Student: The target is a VOC family protein from Lactococcus: MKLDTYGLFVKNLAVMVPFYCENLGFTTEWDGNPDHADLFDKVTGFRLMLSQRNFIEELLGRKTVEFDLNMRMEQAFLVGSHSEVDEKFVAFKLAGIKIISEPVTYPWGQRAFYFADPEGNLSEIFAE

The starting nanobody, numbered sequentially along its chain, is: QVQLQESGGGLVQAGGSLRLSCKASGITVSKYVMTWYRQAPGKERELVALIYLTDFIFTVDSVKGRFTISRDNVQNTVYLEMNNLKPEDTAVYYCNAITVNGDLDYWGQGTQVTVSS

Co-folded model of the target and the binder:
């Protein structure tokens, strides 16, 4: 058994797909299907699946819960240095990406800042 | 107030070309996800093409190679160049603008494109 795929259930693929590809280093062969896209991390090839929320709600007969910020998960994006963390922070802020916290160097040595994707999923840019 | 005004629709014969325009006021098109959608009678609204913030461009496979989205930041206008039009492209075409963080979205009133056989 292996963890094969991580999935996000999204409201708007036309917003989420370009966000991940432009800002977070994903590639895709998405054909414009409003219900599904497979994204692949450019460096590792790890599969991030984006699927329309209505699909899983109908499949399971349950409603998803709306939050301004989903703090029950995180996505952590590794960059090569502490200075690259700061450069990404400035770029994301200028791009209008929702910043959750500014860069901090933690006692264990990592430097990170937190942001949200367009649908409120908690994410971080960090370096060792 | 934010307004998106589509123009350039009309009646055209199959194989013909049209250029749609979406002129924006109250926002700067280079700072938004700008998208063209279309809706045929009795069908759901579907994505056609988008241009994202800097230079990310996406066009759905059914119109790829025939339709091209572009942006003129000086005129604050987004275009959809439509070539080799087919009857299946007949629809109302809508311009959409959404913020990067997804919290605000704006729609135009639409422009009719009719492609005759």
């Amino acid at each position: 058994m292996k963890l094969d795929t991580y999935g996000l259930f999204v409201k708007n693929l036309a917003v989420m797909v370009p966000f991940y590809c432009e800002n977070l280093g994903f590639t895709t062969e998405w054909d414009g299907n409003p219900d599904h896209a497979d994204l692949f991390d450019k460096v590792t090839g790890f599969r991030l699946m984006l699927s329309q929320r209505n699909f899983i709600e109908e499949l399971l007969g349950r409603k998803t819960v709306e939050f301004d910020l989903n703090m029950r998960m995180e996505q952590a994006f590794l960059v090569g240095s502490h200075s690259e963390v700061d450069e990404k922070f400035v770029a994301f802020k200028l791009a209008g990406i929702k910043i959750i916290s500014e860069p901090v160097t933690y006692p264990w040595g990592q430097r990170a800042f937190y942001f949200a994707d367009p649908e409120g999923n908690l994410s971080e840019i960090f370096a060792e | 107030q934010v307004q998106l005004q589509e123009s350039g629709g009309g009646l055209v014969q199959a194989g013909g070309s049209l250029r749609l325009s979406c002129k924006a006021s109250g926002i700067t098109v280079s700072k938004y996800v700008m998208t063209w959608y279309r809706q045929a009678p009795g069908k759901e609204r579907e994505l056609v093409a988008l241009i994202y913030l800097t230079d990310f461009i996406f066009t759905v496979d059914s119109v790829k190679g025939r339709f091209t989205i572009s942006r003129d930041n000086v005129q604050n206008t987004v275009y959809l160049e439509m070539n080799n039009l087919k009857p299946e492209d007949t629809a109302v075409y809508y311009c959409n603008a959404i913020t990067v963080n997804g919290d605000l979205d704006y729609w135009g009133q639409g422009t009719q494109v009719t492609v005759s056989s």

Tutor: Every structure and binding effect we discuss is a computed prediction, not a measurement.

Student: Is the V33L variant a stronger binder?

Tutor: Yes, it's predicted to be much stronger. In the binder's CDR1, Val33 only grazes the target's Ala14, whereas leucine rests against Val15 on the same helix. The extra carbon probably lets it reach a nonpolar surface that valine falls short of. The binder's Phe56 loses contact with the target's Cys21, but this variant becomes the parent sequence.

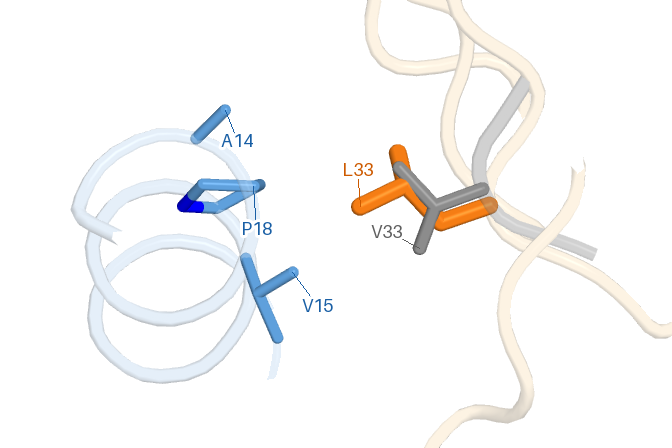
V33L near the target's Ala14, Val15 and Pro18, with the old side chain in gray, the new one in orange and target residues in blue. Dashes in these pictures mark polar contacts in a single prediction; a bond that most other predictions lack is treated as absent in the text.

Student: What's V100I likely to do to binding?

Tutor: Likely diminish it. Val100 in CDR3 sits against the target's Phe19, Ala95, Gly96 and Ile97, and isoleucine touches the same residues. The binder's Asn101 even gains a hydrogen bond to the backbone of Gly96, so the contacts don't explain the decline. We keep valine.

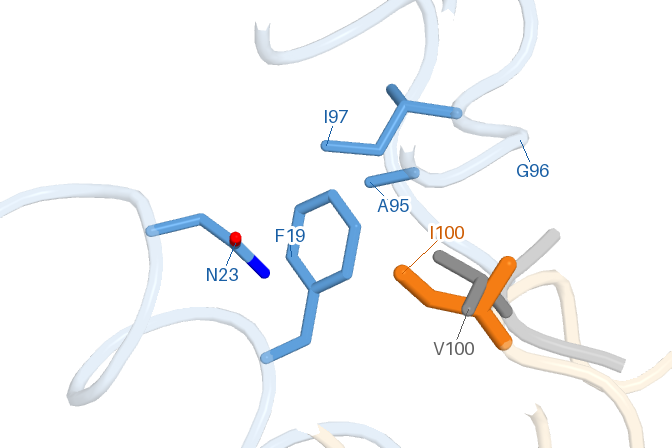
V100I beside the target's Phe19, Ala95, Gly96 and Ile97.

Student: What happens to binding if we go with G102D?

Tutor: It's predicted to get weaker. Gly102 in CDR3 just brushes the target's Pro118. Aspartate reaches the target's Val15, but brings a negative charge close to Glu119. That repulsion may outweigh the new contacts, including those gained by the binder's Tyr52, Phe56 and Asn101. Glycine stays.

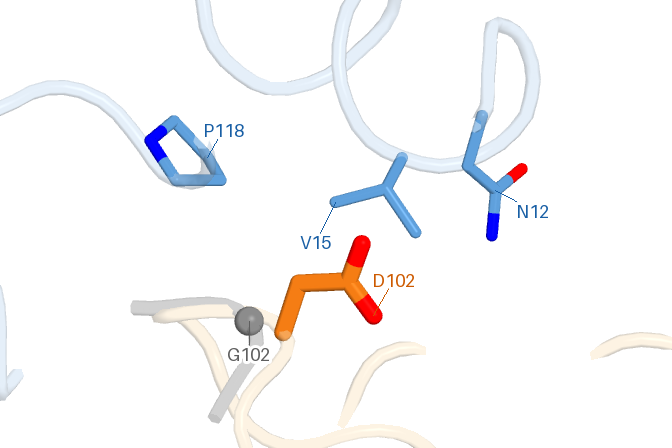
G102D with the target's Asn12, Val15 and Pro118.

Student: Is the L50I+L53G+T54A+F56I variant a stronger binder?

Tutor: No, it's predicted to be far weaker, with no reliable placement on the target. All four mutations are in CDR2. In the parent sequence, Leu50 covers the target's Ala14 and Pro18, Leu53 skims Ala95, Thr54 hydrogen-bonds to Glu22, and Phe56 leans on Pro18 and Glu22. Losing a hydroxyl and an aromatic ring together could undo the loop's grip on that helix, though no single mutation can be blamed.

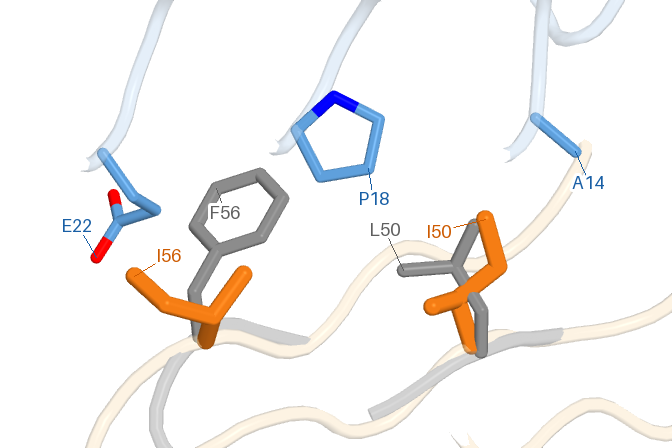
F56I and L50I laid onto the parent sequence's pose, near the target's Ala14, Pro18 and Glu22.

Student: What's L50M+Y52L+L53I+F58Y likely to do to binding?

Tutor: Likely diminish it greatly, and again the two proteins have no convincing arrangement. Besides changing both CDR2 leucines, this replaces Tyr52, which lies over the target's Pro18 and Glu22 and hydrogen-bonds to Asn23. It also adds a hydroxyl to Phe58, which meets the target's Trp30, Asp31 and Gly32. Leucine can't make tyrosine's hydrogen bond, but that is only one possible cause. None of these is kept.

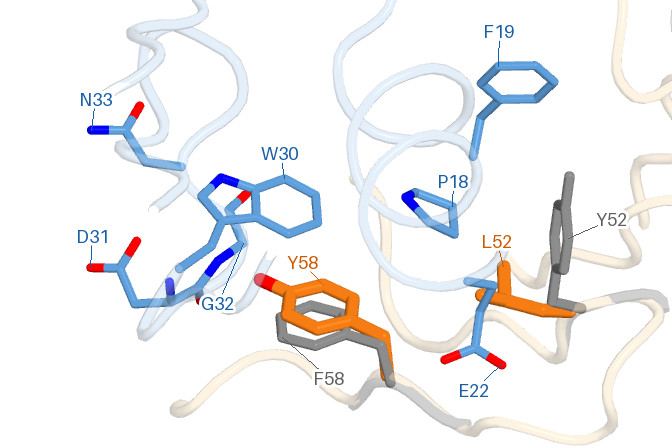
Y52L and F58Y laid onto the parent sequence's pose, with target residues including Pro18, Glu22 and Trp30.

Student: What happens to binding if we go with L53V?

Tutor: It improves in the prediction. Leu53 in CDR2 has only a marginal contact with the target's Ala95, and valine has no lasting contact at all. Elsewhere, the binder's Asn101 now meets the target's Lys98. The benefit may be indirect, through how the loops settle, since the contacts at position 53 don't account for it. Val53 joins the parent sequence.

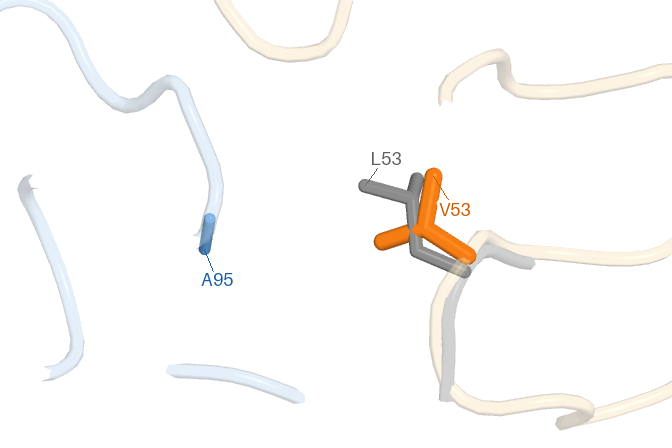
L53V near the target's Ala95.

Student: Is the L33F+F58H+I98Y+G102A variant a stronger binder?

Tutor: No, it's expected to be much weaker, and its position on the target is uncertain. The binder's Leu33 and Ile98 both press against the target's Val15, so making both aromatic could crowd that spot. Histidine also puts a more polar ring where Phe58 meets the target's Trp30, and alanine restricts the backbone at Gly102. These effects can't be separated, and the parent sequence stands.

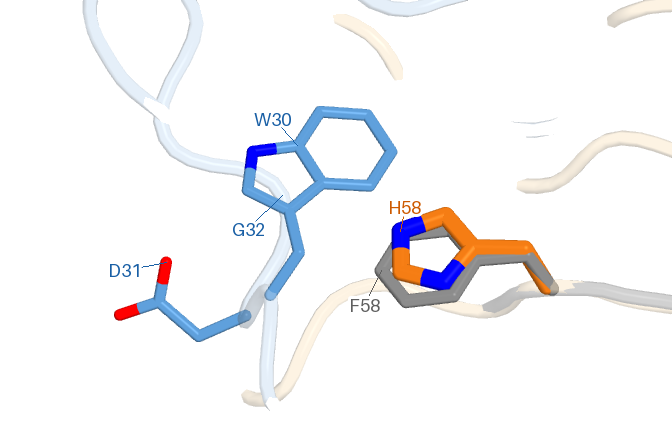
F58H laid onto the parent sequence's pose, beside the target's Trp30, Asp31 and Gly32.

Student: What's T54K likely to do to binding?

Tutor: Likely diminish it sharply. Thr54 in CDR2 both touches and hydrogen-bonds to the target's Glu22. Lysine might seem a natural partner for glutamate, but it forms no salt bridge here, and its hydrogen bond involves the backbone. Other contacts shift too: the binder's Leu33, Tyr52 and Asp55 gain some, while Leu47 leaves the target's Ala14 and Phe56 leaves Glu22. Compact threonine seems to fit better, so it stays.

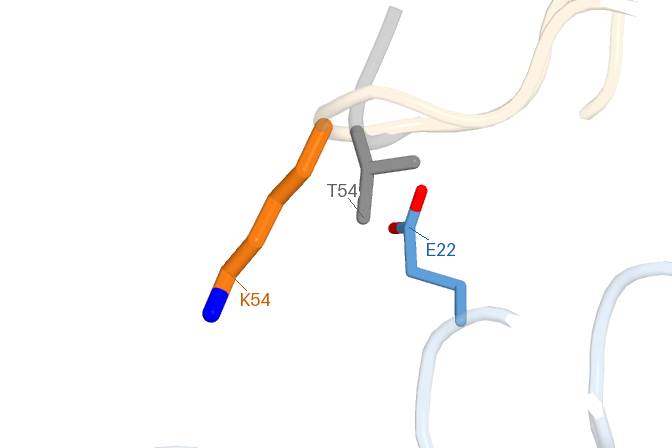
T54K next to the target's Glu22.

Student: What happens to binding if we go with F58V+T99S+N101S+D103E?

Tutor: Predicted binding improves. In CDR2, Val58 keeps phenylalanine's contact with the target's Trp30 but gives up Asp31 and Gly32, while the binder's Leu47 picks up Gly32 and Leu50 picks up Trp30. In CDR3, neither threonine nor serine at position 99 steadily touches the target. Ser101 trades asparagine's contact with the target's Lys98 for a hydrogen bond between its own backbone and that of Gly96.

Glu103 forms a salt bridge with that lysine, whereas Asp103 has no persistent partner, plausibly because it is a carbon shorter. No mutation can take the credit alone, and all four enter the parent sequence.

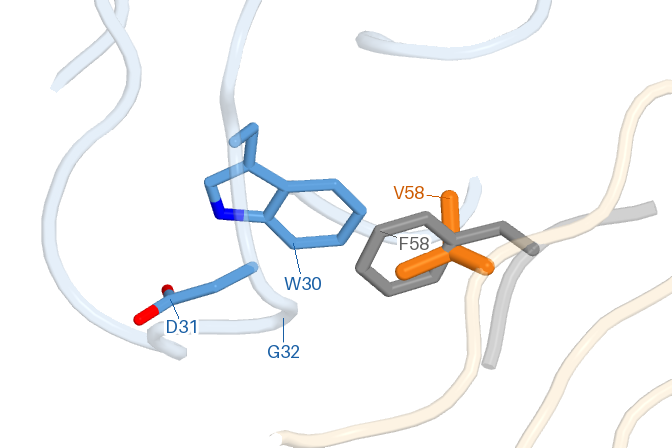
F58V beside the target's Trp30, Asp31 and Gly32.

Student: Is the L33Y variant a stronger binder?

Tutor: No, it's a far weaker binder in the prediction. Leu33 touches the target's Val15, and tyrosine extends to Pro18 and Phe19 as well. But the binder's Leu50 and Phe56 both lose Pro18, and Tyr52 loses its hydrogen bond to Asn23. The ring appears to displace CDR2, and new backbone hydrogen bonds from the binder's Val53 and Thr54 to Glu22 don't compensate. We keep leucine.

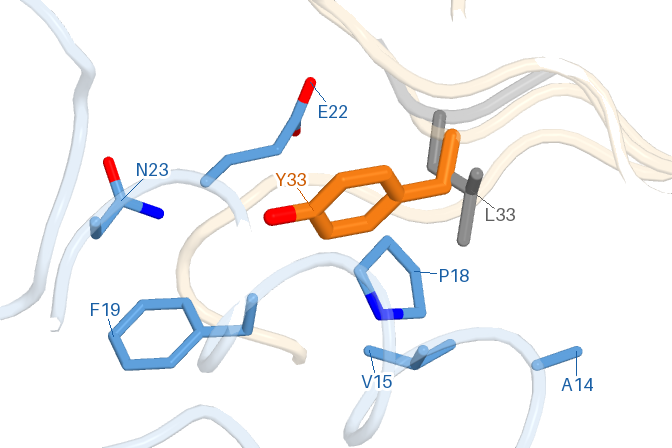
L33Y among the target's Ala14, Val15, Pro18, Phe19, Glu22 and Asn23.

Student: What's T54I likely to do to binding?

Tutor: Likely diminish it. Isoleucine is branched like threonine and still touches the target's Glu22, but it has no hydroxyl, and the hydrogen bond disappears. A purely nonpolar side chain is probably a poorer neighbor for that carboxylate. Although the binder's Tyr52 gains the target's Phe19 and Val58 gains Asp31, threonine remains.

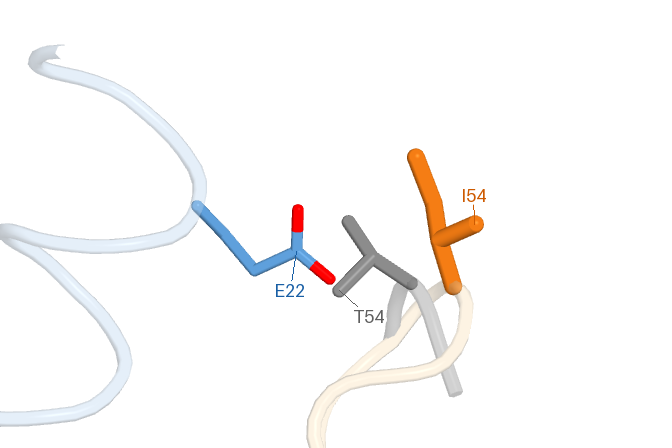
T54I next to the target's Glu22.

Student: What happens to binding if we go with Y52Q?

Tutor: It's predicted to get much weaker. Glutamine preserves this CDR2 position's contacts with the target's Pro18 and Glu22, but misses tyrosine's hydrogen bond to Asn23. The binder's Phe56 also comes away from Glu22, while Thr54 gains a backbone hydrogen bond to it. Being polar seems insufficient here, perhaps because glutamine lacks tyrosine's reach and flat face. The mutation is dropped.

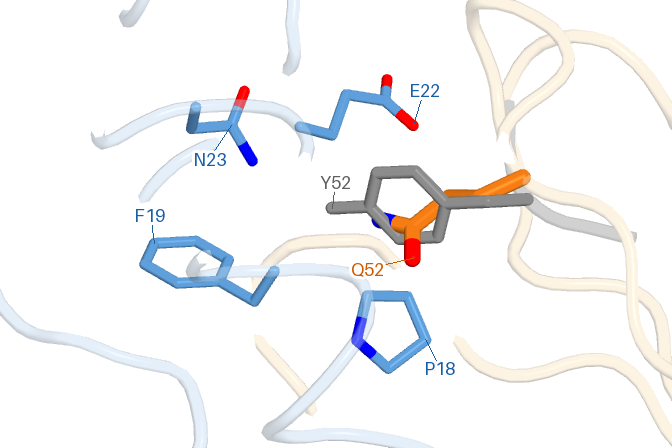
Y52Q with the target's Pro18, Phe19, Glu22 and Asn23.

Student: Is the Y52V+T54H+T59Y+S101M variant a stronger binder?

Tutor: No, it's computed to be far weaker. Val52 still touches the target's Pro18 and Glu22 but has no bond to Asn23. His54 keeps a hydrogen bond to Glu22 without threonine's close fit, and Tyr59, like the threonine it replaces, only grazes Asp31. Met101 exchanges serine's backbone bond to Gly96 for contacts with the target's Phe19, Ile97, Asp117 and Pro118.

Meanwhile, the binder's Leu47 and Leu50 both lose Trp30, and Leu50 loses Ala14. That suggests the interface shifts, but we can't assign the loss to one mutation. The parent sequence is unchanged.

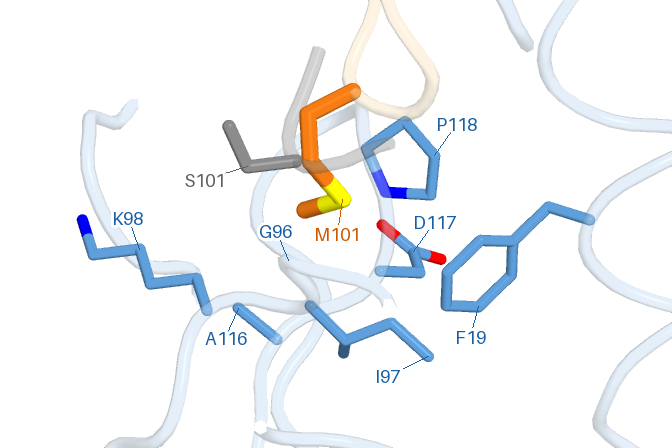
S101M among target residues including Phe19, Gly96, Ile97, Asp117 and Pro118.

Student: What's L50G likely to do to binding?

Tutor: Likely diminish it severely, leaving no dependable bound arrangement. Leu50 in CDR2 spans the target's Ala14, Pro18 and Trp30. Glycine has no side chain to cover that nonpolar patch, so it presumably leaves a hole and may also loosen the binder's backbone. Leucine stays.

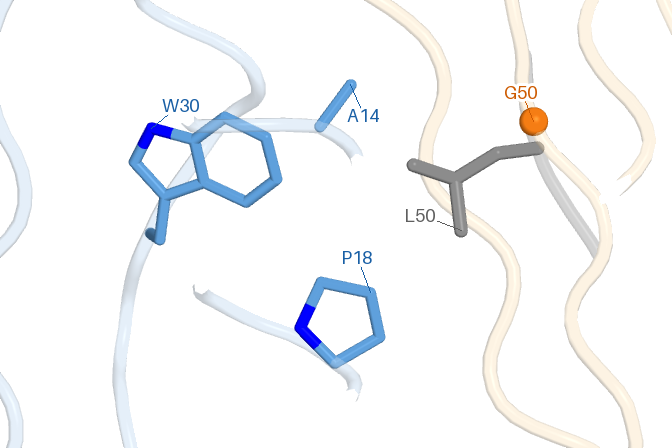
L50G laid out near the target's Ala14, Pro18 and Trp30.

Student: What happens to binding if we go with L33D+L50I+Y52L+G102F?

Tutor: Predicted binding gets far weaker, and the binder can't be placed with confidence. Aspartate puts a charge where Leu33 meets the target's nonpolar Val15, and isoleucine changes the branching at position 50. Leu52 can't hydrogen-bond to the target's Asn23, and phenylalanine adds bulk where Gly102 skims Pro118. Any of these could contribute, and none is carried forward.

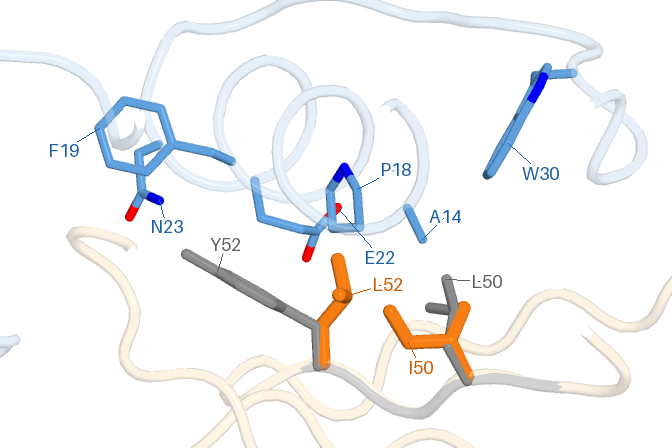
Y52L and L50I laid onto the parent sequence's pose, with target residues including Ala14, Pro18, Asn23 and Trp30.

Student: Is the Y52F variant a stronger binder?

Tutor: No, it's predicted to be much weaker, with no trustworthy placement. Phenylalanine keeps the ring that lies over the target's Pro18 and Glu22 and lacks only the hydroxyl. Together with the glutamine result, this points to the hydrogen bond with the target's Asn23 as an important anchor. We keep tyrosine.

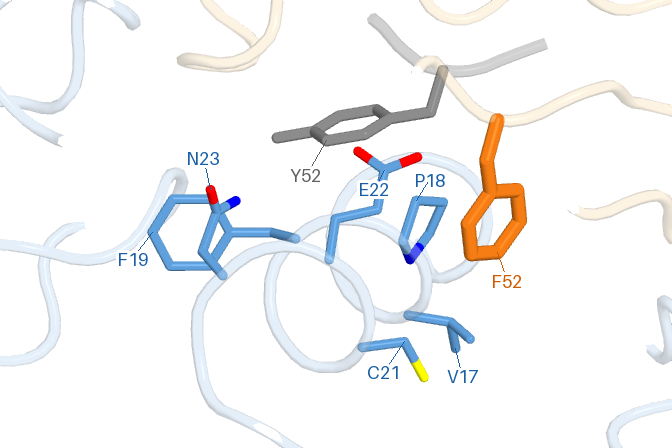
Y52F laid onto the parent sequence's pose, near the target's Pro18, Phe19, Glu22 and Asn23.

Student: What's Y52R likely to do to binding?

Tutor: Likely diminish it greatly, and no clear complex emerges. Arginine is long, donates hydrogen bonds and could in principle pair with the target's Glu22. It apparently can't replace a rigid ring that covers Pro18 while holding a hydroxyl toward Asn23, so the parent sequence stays as it is.

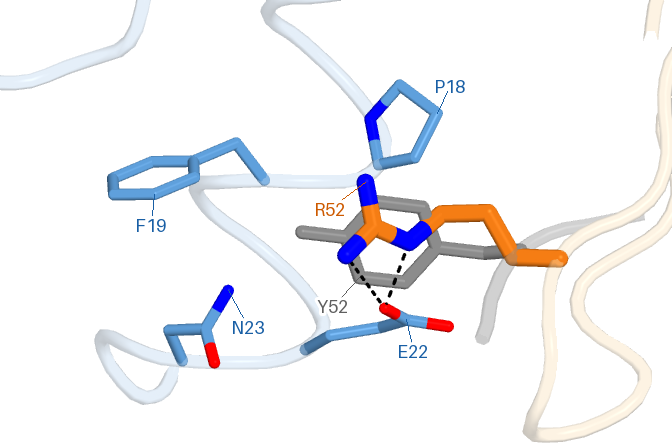
Y52R laid onto the parent sequence's pose, near the target's Pro18, Phe19, Glu22 and Asn23.

Student: Which design comes out best overall?

Tutor: The one carrying V33L+L53V+F58V+T99S+N101S+D103E. It has a confidently modelled interface and is predicted to bind far better than the starting nanobody.

Its sequence is: QVQLQESGGGLVQAGGSLRLSCKASGITVSKYLMTWYRQAPGKERELVALIYVTDFIVTVDSVKGRFTISRDNVQNTVYLEMNNLKPEDTAVYYCNAISVSGELDYWGQGTQVTVSS

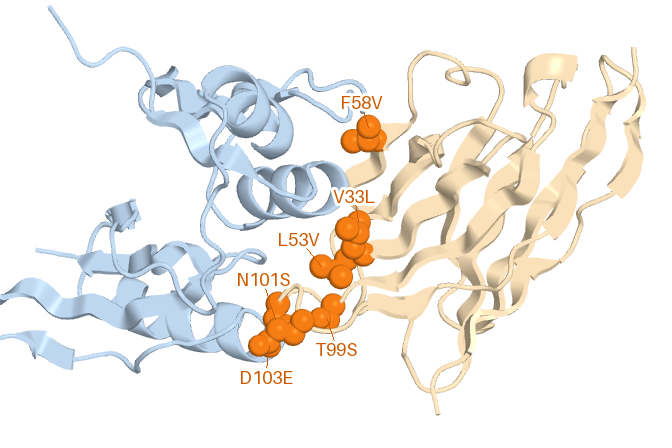
The whole final complex, with the target in pale blue, the binder in pale orange and side chains that differ from the start as orange spheres.

Student: So what does this target want from a binder?

Tutor: The predictions favor medium-sized nonpolar side chains over the target's Ala14, Val15, Pro18 and nearby Trp30. The binder's Leu33 and Ile98 cover Val15, Leu47 and Leu50 bridge Ala14 and Trp30, and Phe56 rests on Pro18. Further along the helix, they favor precisely placed hydroxyls, with the binder's Tyr52 bonding to Asn23 and Thr54 to Glu22.

In CDR3, they favor Val100 against the target's Phe19, Gly96 and Ile97. Ser101's backbone bond to Gly96 and Glu103's salt bridge to Lys98 belong to the best design, though their support, like Val58's, comes only from a combined variant. Position 53 does better with valine than leucine, without needing to touch the target.

The predictions argue against an aromatic ring at binder position 33, removing the side chain at 50, or placing an acid at 102 near the target's Glu119. They also disfavor every replacement tried for Tyr52 or Thr54, including positive charges beside Glu22. Extra contacts don't guarantee a predicted gain, especially when they cost the binder those it already makes along the helix.